The site on this bacterial nucleic acid binding protein poses a mixed chemical problem. Hydrophobic side chains and exposed backbone lie beside both positive and negative charges, so a binder has to cover greasy surface while leaving the polar groups with suitable partners.

Target sequence: MIRRIFVVDTNVLVAGVITSRPDAPTARLVDAMLEGRIVYLLSPELLREYEQVLMRPAIARLHGLSSPDIETILTEITANAIWREPLADTKHSAPDAKDSHIWALLANEAQAILITGDKPLIDNPRPGSSVITPASWVDHFD

Starting binder, 63 residues: SEELLEQLLEEMESFDERYERYKERVREALGEDDEEAIQRALDGYRNYMMSKLAELMAKLARQ

Modelled complex:
């Protein structure tokens, strides 16, 4: 059986950390990341984005975690990730420049599947790459 | 600060153990046959760990 490799969009990770419902698709996905049940890519830029968004005051008020708690979570996520340091994508551009690092990961691993709930990313996938929602991941891959 | 120094020492002392655990996990996740992908992940994770050490050393030096 071919093992699938994923890229987890920041908003999905953040939603999974915020939600109080353990059965929510984003919560199950974050649990899978922490438990090593999903194979996913991580890059320095994606990790930095996870940290920056989780540290925003408005987001911190929703999850209630301290900075050390966030560092513990991200350390475990990094330890469970397939680490990549991709070169910039020279063939295709993300719909928004802030997502260029996601395109770099997808260019680096052609078989990777992006997990996102972001409509612009769902509607404008990188050519040749697949995009699914967290719910689809739960239904088909967990 | 004492906190930064203890954090740096903890990172240094656990480096080899964390790297070896990561290697086992990556081999399990990717399969033994994809040596180039495994090596890229190992190199990237080592760079990540080295960067974290460098950041801690830089913070300590500014005190």
């Amino acid at each position: 059986m071919i093992r699938r490799i994923f890229v987890v969009d920041t908003n999905v990770l953040v939603a999974g950390v915020i939600t109080s419902r353990p059965d929510a698709p984003t919560a199950r996905l974050v649990d899978a990341m922490l438990e090593g049940r999903i194979v996913y890519l991580l890059s320095p830029e994606l990790l930095r984005e996870y940290e920056q968004v989780l540290m925003r005051p408005a987001i911190a008020r929703l999850h209630g975690l301290s900075s050390p708690d966030i560092e513990t979570i991200l350390t475990e996520i990094t330890a469970n990730a397939i680490w990549r340091e991709p070169l910039a994508d020279t063939k295709h551009s993300a719909p928004d420049a802030k997502d260029s690092h996601i395109w770099a990961l997808l260019a680096n691993e052609a078989q990777a599947i992006l997990i996102t709930g972001d409509k612009p990313l769902i509607d404008n996938p990188r050519p040749g790459s697949s995009v699914i929602t967290p719910a689809s991941w739960v239904d088909h891959f967990d | 600060s004492e906190e930064l120094l203890e954090q740096l020492l903890e990172e240094m002392e656990s480096f080899d153990e964390r790297y070896e655990r990561y290697k086992e996990r990556v081999r399990e996740a990717l399969g033994e046959d994809d040596e180039e992908a495994i090596q890229r992940a190992l190199d990237g994770y080592r760079n990540y760990m080295m960067s974290k050490l460098a950041e801690l050393m830089a913070k300590l030096a500014r005190q």

All structures and binding changes here came from computer modelling, with nothing measured at the bench. Each variant carried one substitution in the binder and was compared with the reference, the best design up to that point.

## Alanine 41 to glutamate

The model suggested that A41E severely hindered recognition of the target. A41, on the binder's second helix, had only grazed the target's I82, W83 and R84. The glutamate variant could not be placed reliably, so its contacts were unknown, but a long, charged side chain may have lacked room there.

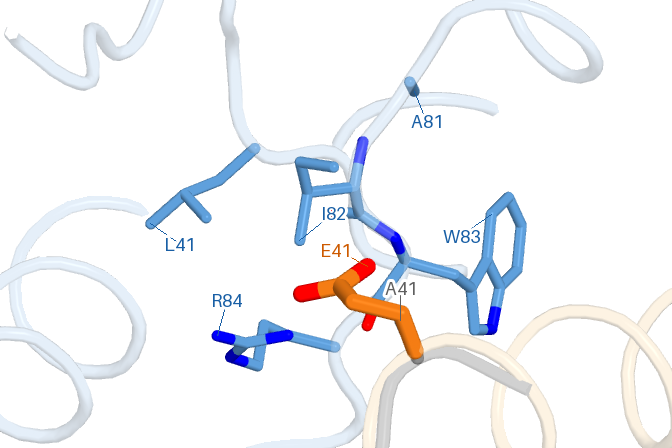
A41E laid onto the earlier design's pose near the target's L41, A81, I82, W83 and R84, with the old side chain gray, the new one orange and target residues blue. Only one of the repeated predictions is pictured each time, with dashes for its possible hydrogen bonds; the text goes by what most predictions agree on, which may be fewer bonds.

## Alanine 37 to aspartate

The binder with A37D was predicted to outbind the reference. Alanine, one helical turn before position 41, had just brushed the target's R84. Aspartate formed a salt bridge with that arginine, along with a backbone hydrogen bond. The charge pairing apparently outweighed both the nearby negative charge of the target's E109 and a lost hydrogen bond from binder A29 to target R3. A37D was carried forward.

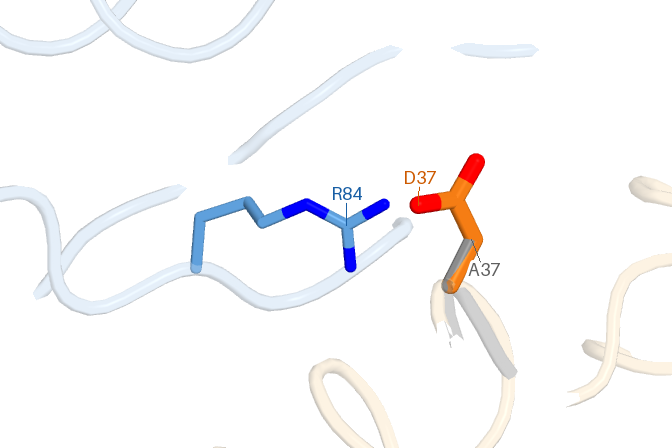
A37D beside the target's R84.

## Glycine 44 to aspartate

With G44D, modelled binding was much poorer. This second-helix glycine had made a backbone hydrogen bond to the target's W83, and the variant gave no trustworthy complex. Glycine allows a very close approach, which an added side chain probably obstructed. Repulsion from the target's E85 may also have contributed.

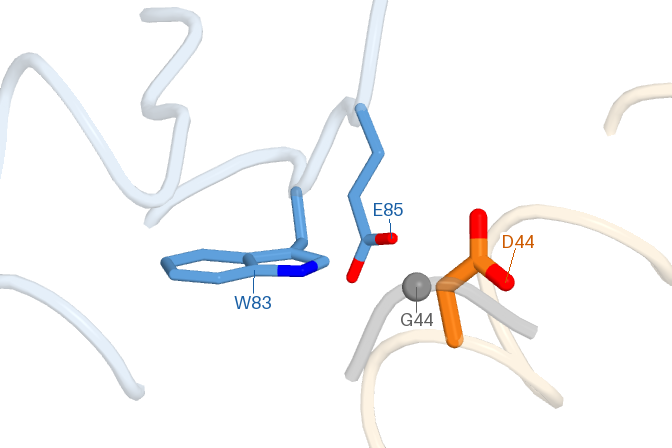
G44D with the target's W83 and E85.

## Alanine 41 to serine

Under A41S, computed affinity held steady. Where alanine had made only glancing contact, serine hydrogen-bonded to the target's R84 and the backbone of W83, and the bond from binder A29 to target R3 returned. Serine seemed small enough to fit, but the extra bonds brought no net gain, perhaps because they only replaced bonds to water. The reference kept alanine.

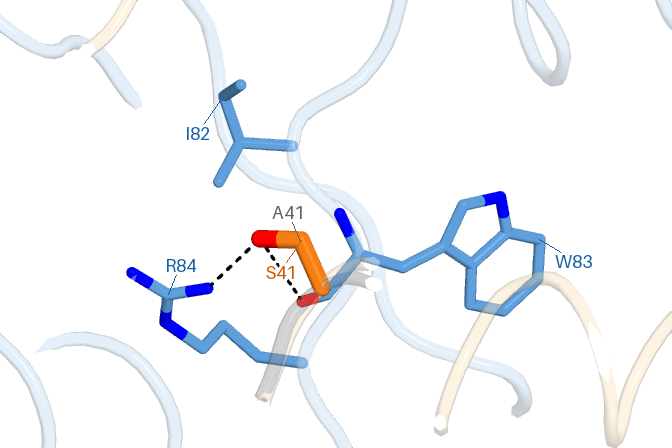
A41S among the target's I82, W83 and R84.

## Arginine 40 to glutamine

Carrying R40Q, the binder was essentially unchanged in predicted binding. R40, on the second helix, had rested against the target's like-charged R84 while forming a salt bridge with E109. Glutamine kept the packing and gave up both the repulsion and the attraction, which may have cancelled. Binder R25 also lost its hydrogen bond to target N80. R40Q was not adopted.

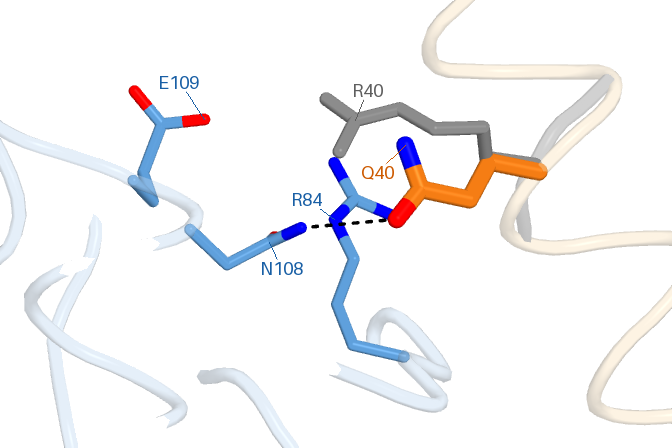
R40Q near the target's R84, N108 and E109.

## Alanine 29 to isoleucine

In the computational screen, A29I was predicted to strengthen binding. Alanine, on the first helix, had touched the target's V39. Isoleucine reached both V39 and I82 and regained the backbone hydrogen bond to R3. Covering more of this hydrophobic patch was the likely benefit.

Other contacts rearranged too. The binder's Y22 and Y45 settled against target W83, and R25 against N80, while V26 left target I82 and the backbone hydrogen bonds from R25 to A79 and from D37 to R84 disappeared. A29I/A37D became the reference.

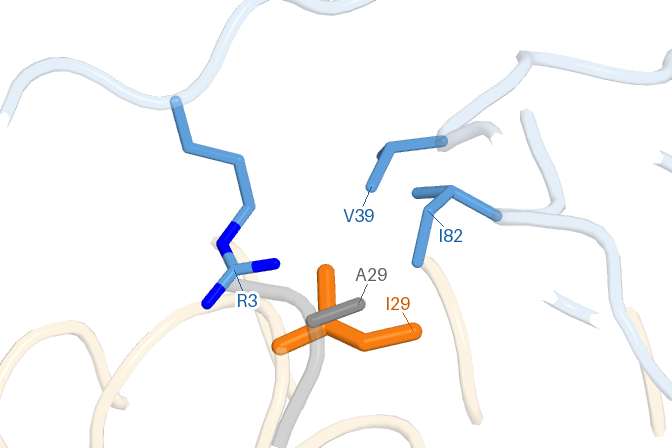
A29I with the target's R3, V39 and I82.

## Aspartate 37 to phenylalanine

The model suggested that D37F greatly impaired recognition. The ring lay against the target's I5, I82, R84 and E109, the backbone hydrogen-bonded to R84, and binder V26 touched I82 again, but the salt bridge was gone. Broader contact seemed a poor trade for that charge pair, possibly because the ring also shielded charged groups from water.

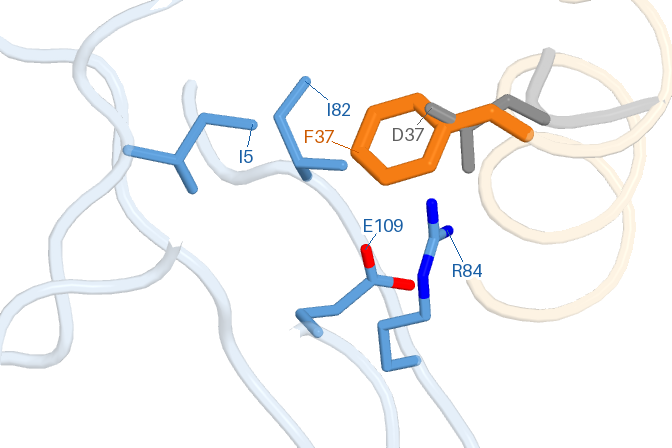
D37F among the target's I5, I82, R84 and E109.

## Glycine 44 to valine

The binder with G44V underperformed the reference in the predictions. Glycine by now only skimmed the target's W83 and E85, whereas valine pressed against P44, W83, R84 and E85. Meanwhile, binder N47 lost its hydrogen bond and packing with E85. Since uncharged valine was also unfavorable, though less so than aspartate, bulk itself was probably a problem here.

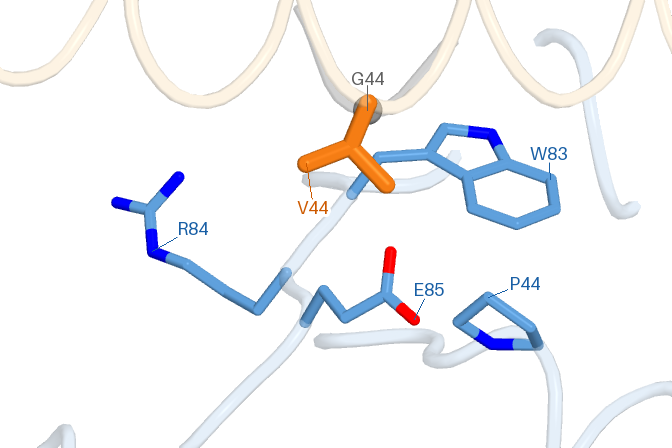
G44V with the target's P44, W83, R84 and E85.

## Tyrosine 45 to tryptophan

With Y45W, binding was likely to be far poorer. This second-helix tyrosine had rested on the target's W83, and no dependable placement emerged for the variant. Tryptophan is also aromatic, but its larger double ring may not have fitted the same space.

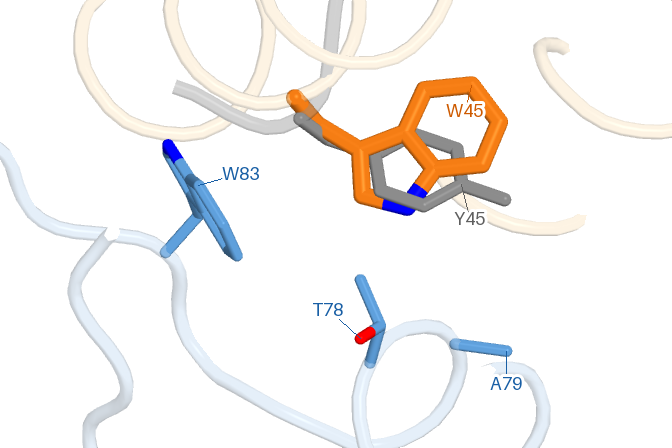
Y45W near the target's T78, A79 and W83.

## Glutamate 28 to arginine

Under E28R, predicted affinity stayed about level. The first-helix glutamate had made only faint contact with the target's R3, and arginine found no lasting partner, although binder L30 gained a backbone hydrogen bond to R3. The position seemed too peripheral for its charge to matter, and the reference kept glutamate.

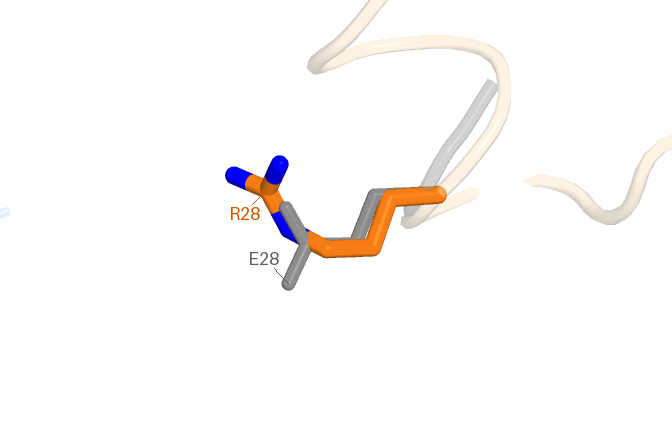
E28R, with no target residue close enough to be drawn.

## Arginine 40 to glutamate

Carrying R40E, the binder showed much the same modelled binding as the reference. Glutamate still lay against the target's R84 and turned repulsion into a salt bridge, but gave up arginine's bridge to E109. Binder D37 regained its backbone hydrogen bond to R84. One charge pair had apparently been exchanged for another of similar worth, and R40E was set aside.

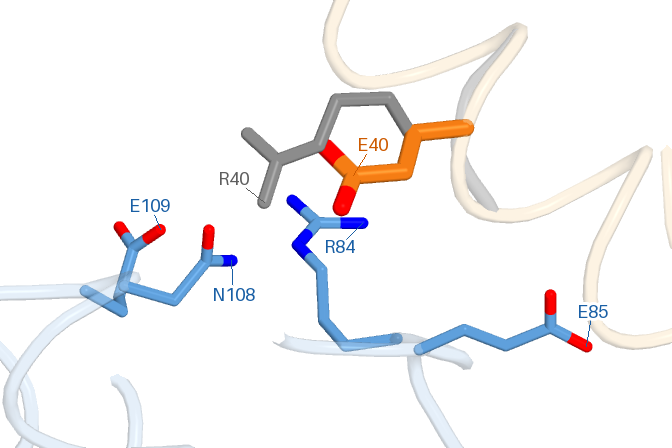
R40E with the target's R84, E85, N108 and E109.

## Tyrosine 22 to glycine

In the screen, Y22G was predicted to weaken binding sharply. From the first helix, tyrosine had packed against the target's A79 and W83 and hydrogen-bonded to the backbone of A81 and W83. Glycine held no stable contact. The binder shifted on the target, and its I29 lost hold of R3 and I82, suggesting that Y22 had anchored the wider interface.

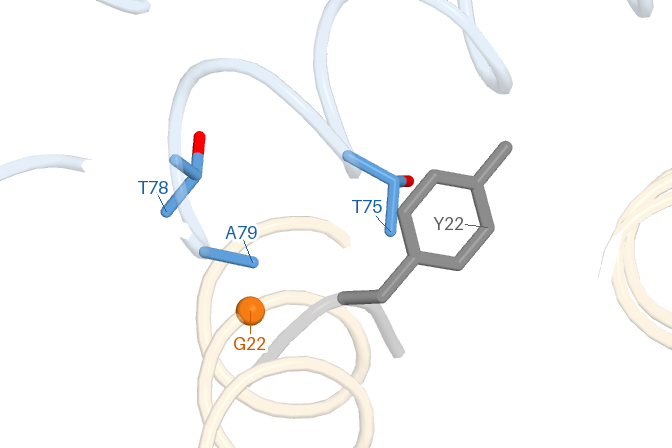
Y22G near the target's T75, T78 and A79, with the old binder laid onto the new pose.

## Alanine 41 to leucine

The model suggested that A41L badly hindered recognition. Alanine's light contact with the target's I82, W83 and R84 gave way to a complex too uncertain to interpret. With leucine and glutamate both strongly disfavored and serine tolerated, size was the simplest explanation.

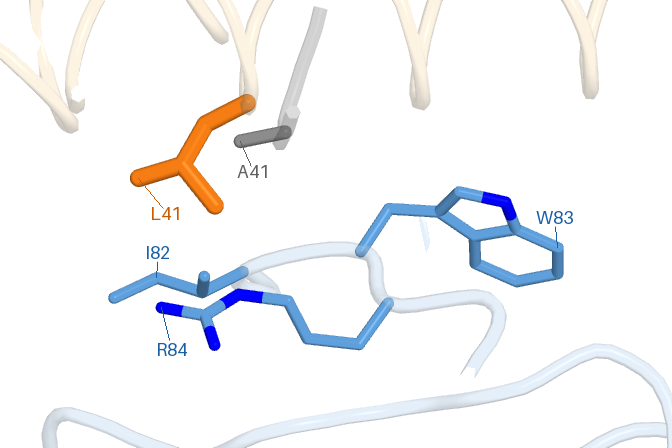
A41L beside the target's I82, W83 and R84.

## Tyrosine 22 to isoleucine

The binder with Y22I fell far short of the reference in predicted binding, and its position on the target was unresolved. Isoleucine is hydrophobic, but it has neither tyrosine's flat ring to lay against the target's A79 and W83 nor a hydroxyl to reach the backbone. Like glycine, it removed both features, so their separate contributions remained unknown.

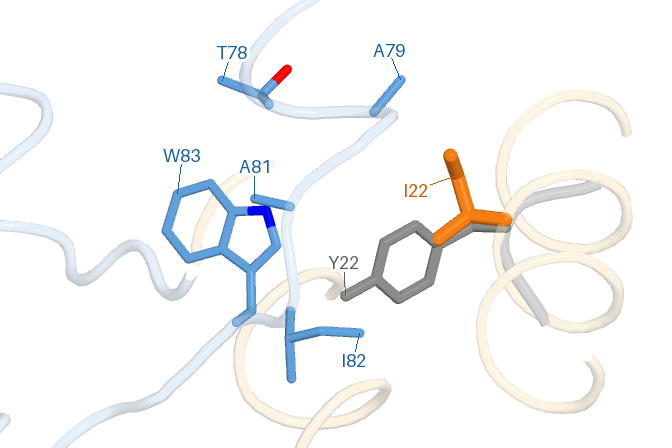
Y22I laid onto the earlier design's pose, near the target's T78, A79, A81, I82 and W83.

## Arginine 40 to serine

With R40S, binding was expected to be comparable. Serine gave up arginine's packing and charge interactions and only grazed the target's W83 and R84, while binder D37 again recovered its backbone hydrogen bond to R84. Positive, negative and neutral residues had all performed alike, implying that position 40 contributed little overall. Arginine stayed.

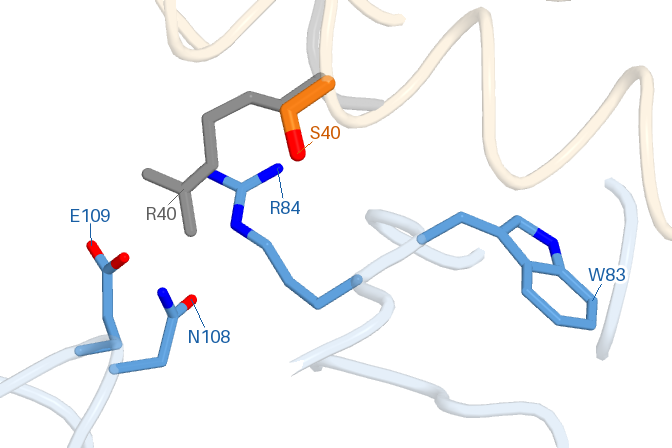
R40S with the target's W83, R84, N108 and E109.

## Tyrosine 48 to glutamine

Under Y48Q, computed affinity dropped steeply. This second-helix tyrosine had spanned the target's L47, T78 and W83, and the variant yielded no convincing arrangement. A smaller, polar glutamine presumably could not cover that largely hydrophobic surface as the ring had.

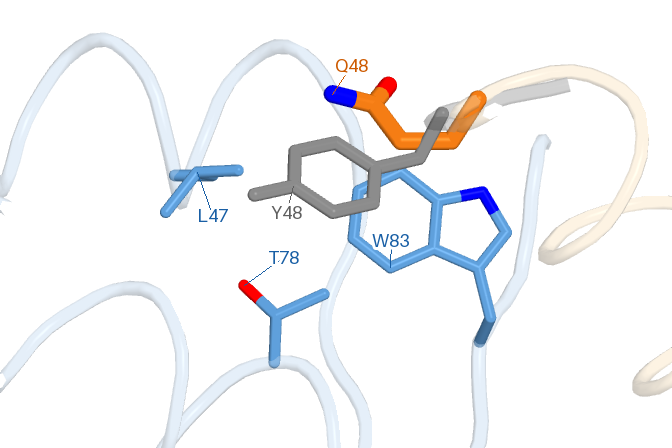
Y48Q near the target's L47, T78 and W83.

## What the target asks of a binder

The best design was A29I/A37D, with a confidently modelled interface and predicted binding far better than that of the starting binder.

Final sequence: SEELLEQLLEEMESFDERYERYKERVREILGEDDEEDIQRALDGYRNYMMSKLAELMAKLARQ

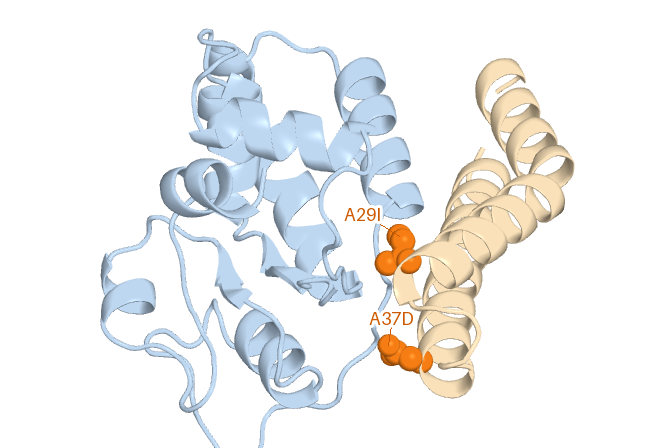
The final complex, with the target pale blue, the binder pale orange and the substituted side chains I29 and D37 as orange spheres.

The predictions favored keeping the binder's Y22, Y45 and Y48 around the target's W83, with Y22 also hydrogen-bonding to the target's backbone. On top of that core, they favored hydrophobic isoleucine at binder position 29, against the target's V39 and I82, and negatively charged aspartate at 37, paired with R84. Binder L30 on target I82, N47 on E85 and K52 on E71 also formed part of the final interface, but were never varied.

Where the second helix passed close to the target, the predictions favored small residues: alanine or serine at 41 and glycine at 44. Positions 28 and 40 tolerated even a charge reversal. The changes to avoid were added bulk at 41 or 44, an aromatic ring in place of D37, and replacement of the three interface tyrosines, even when the new residue offered more contact or similar chemistry.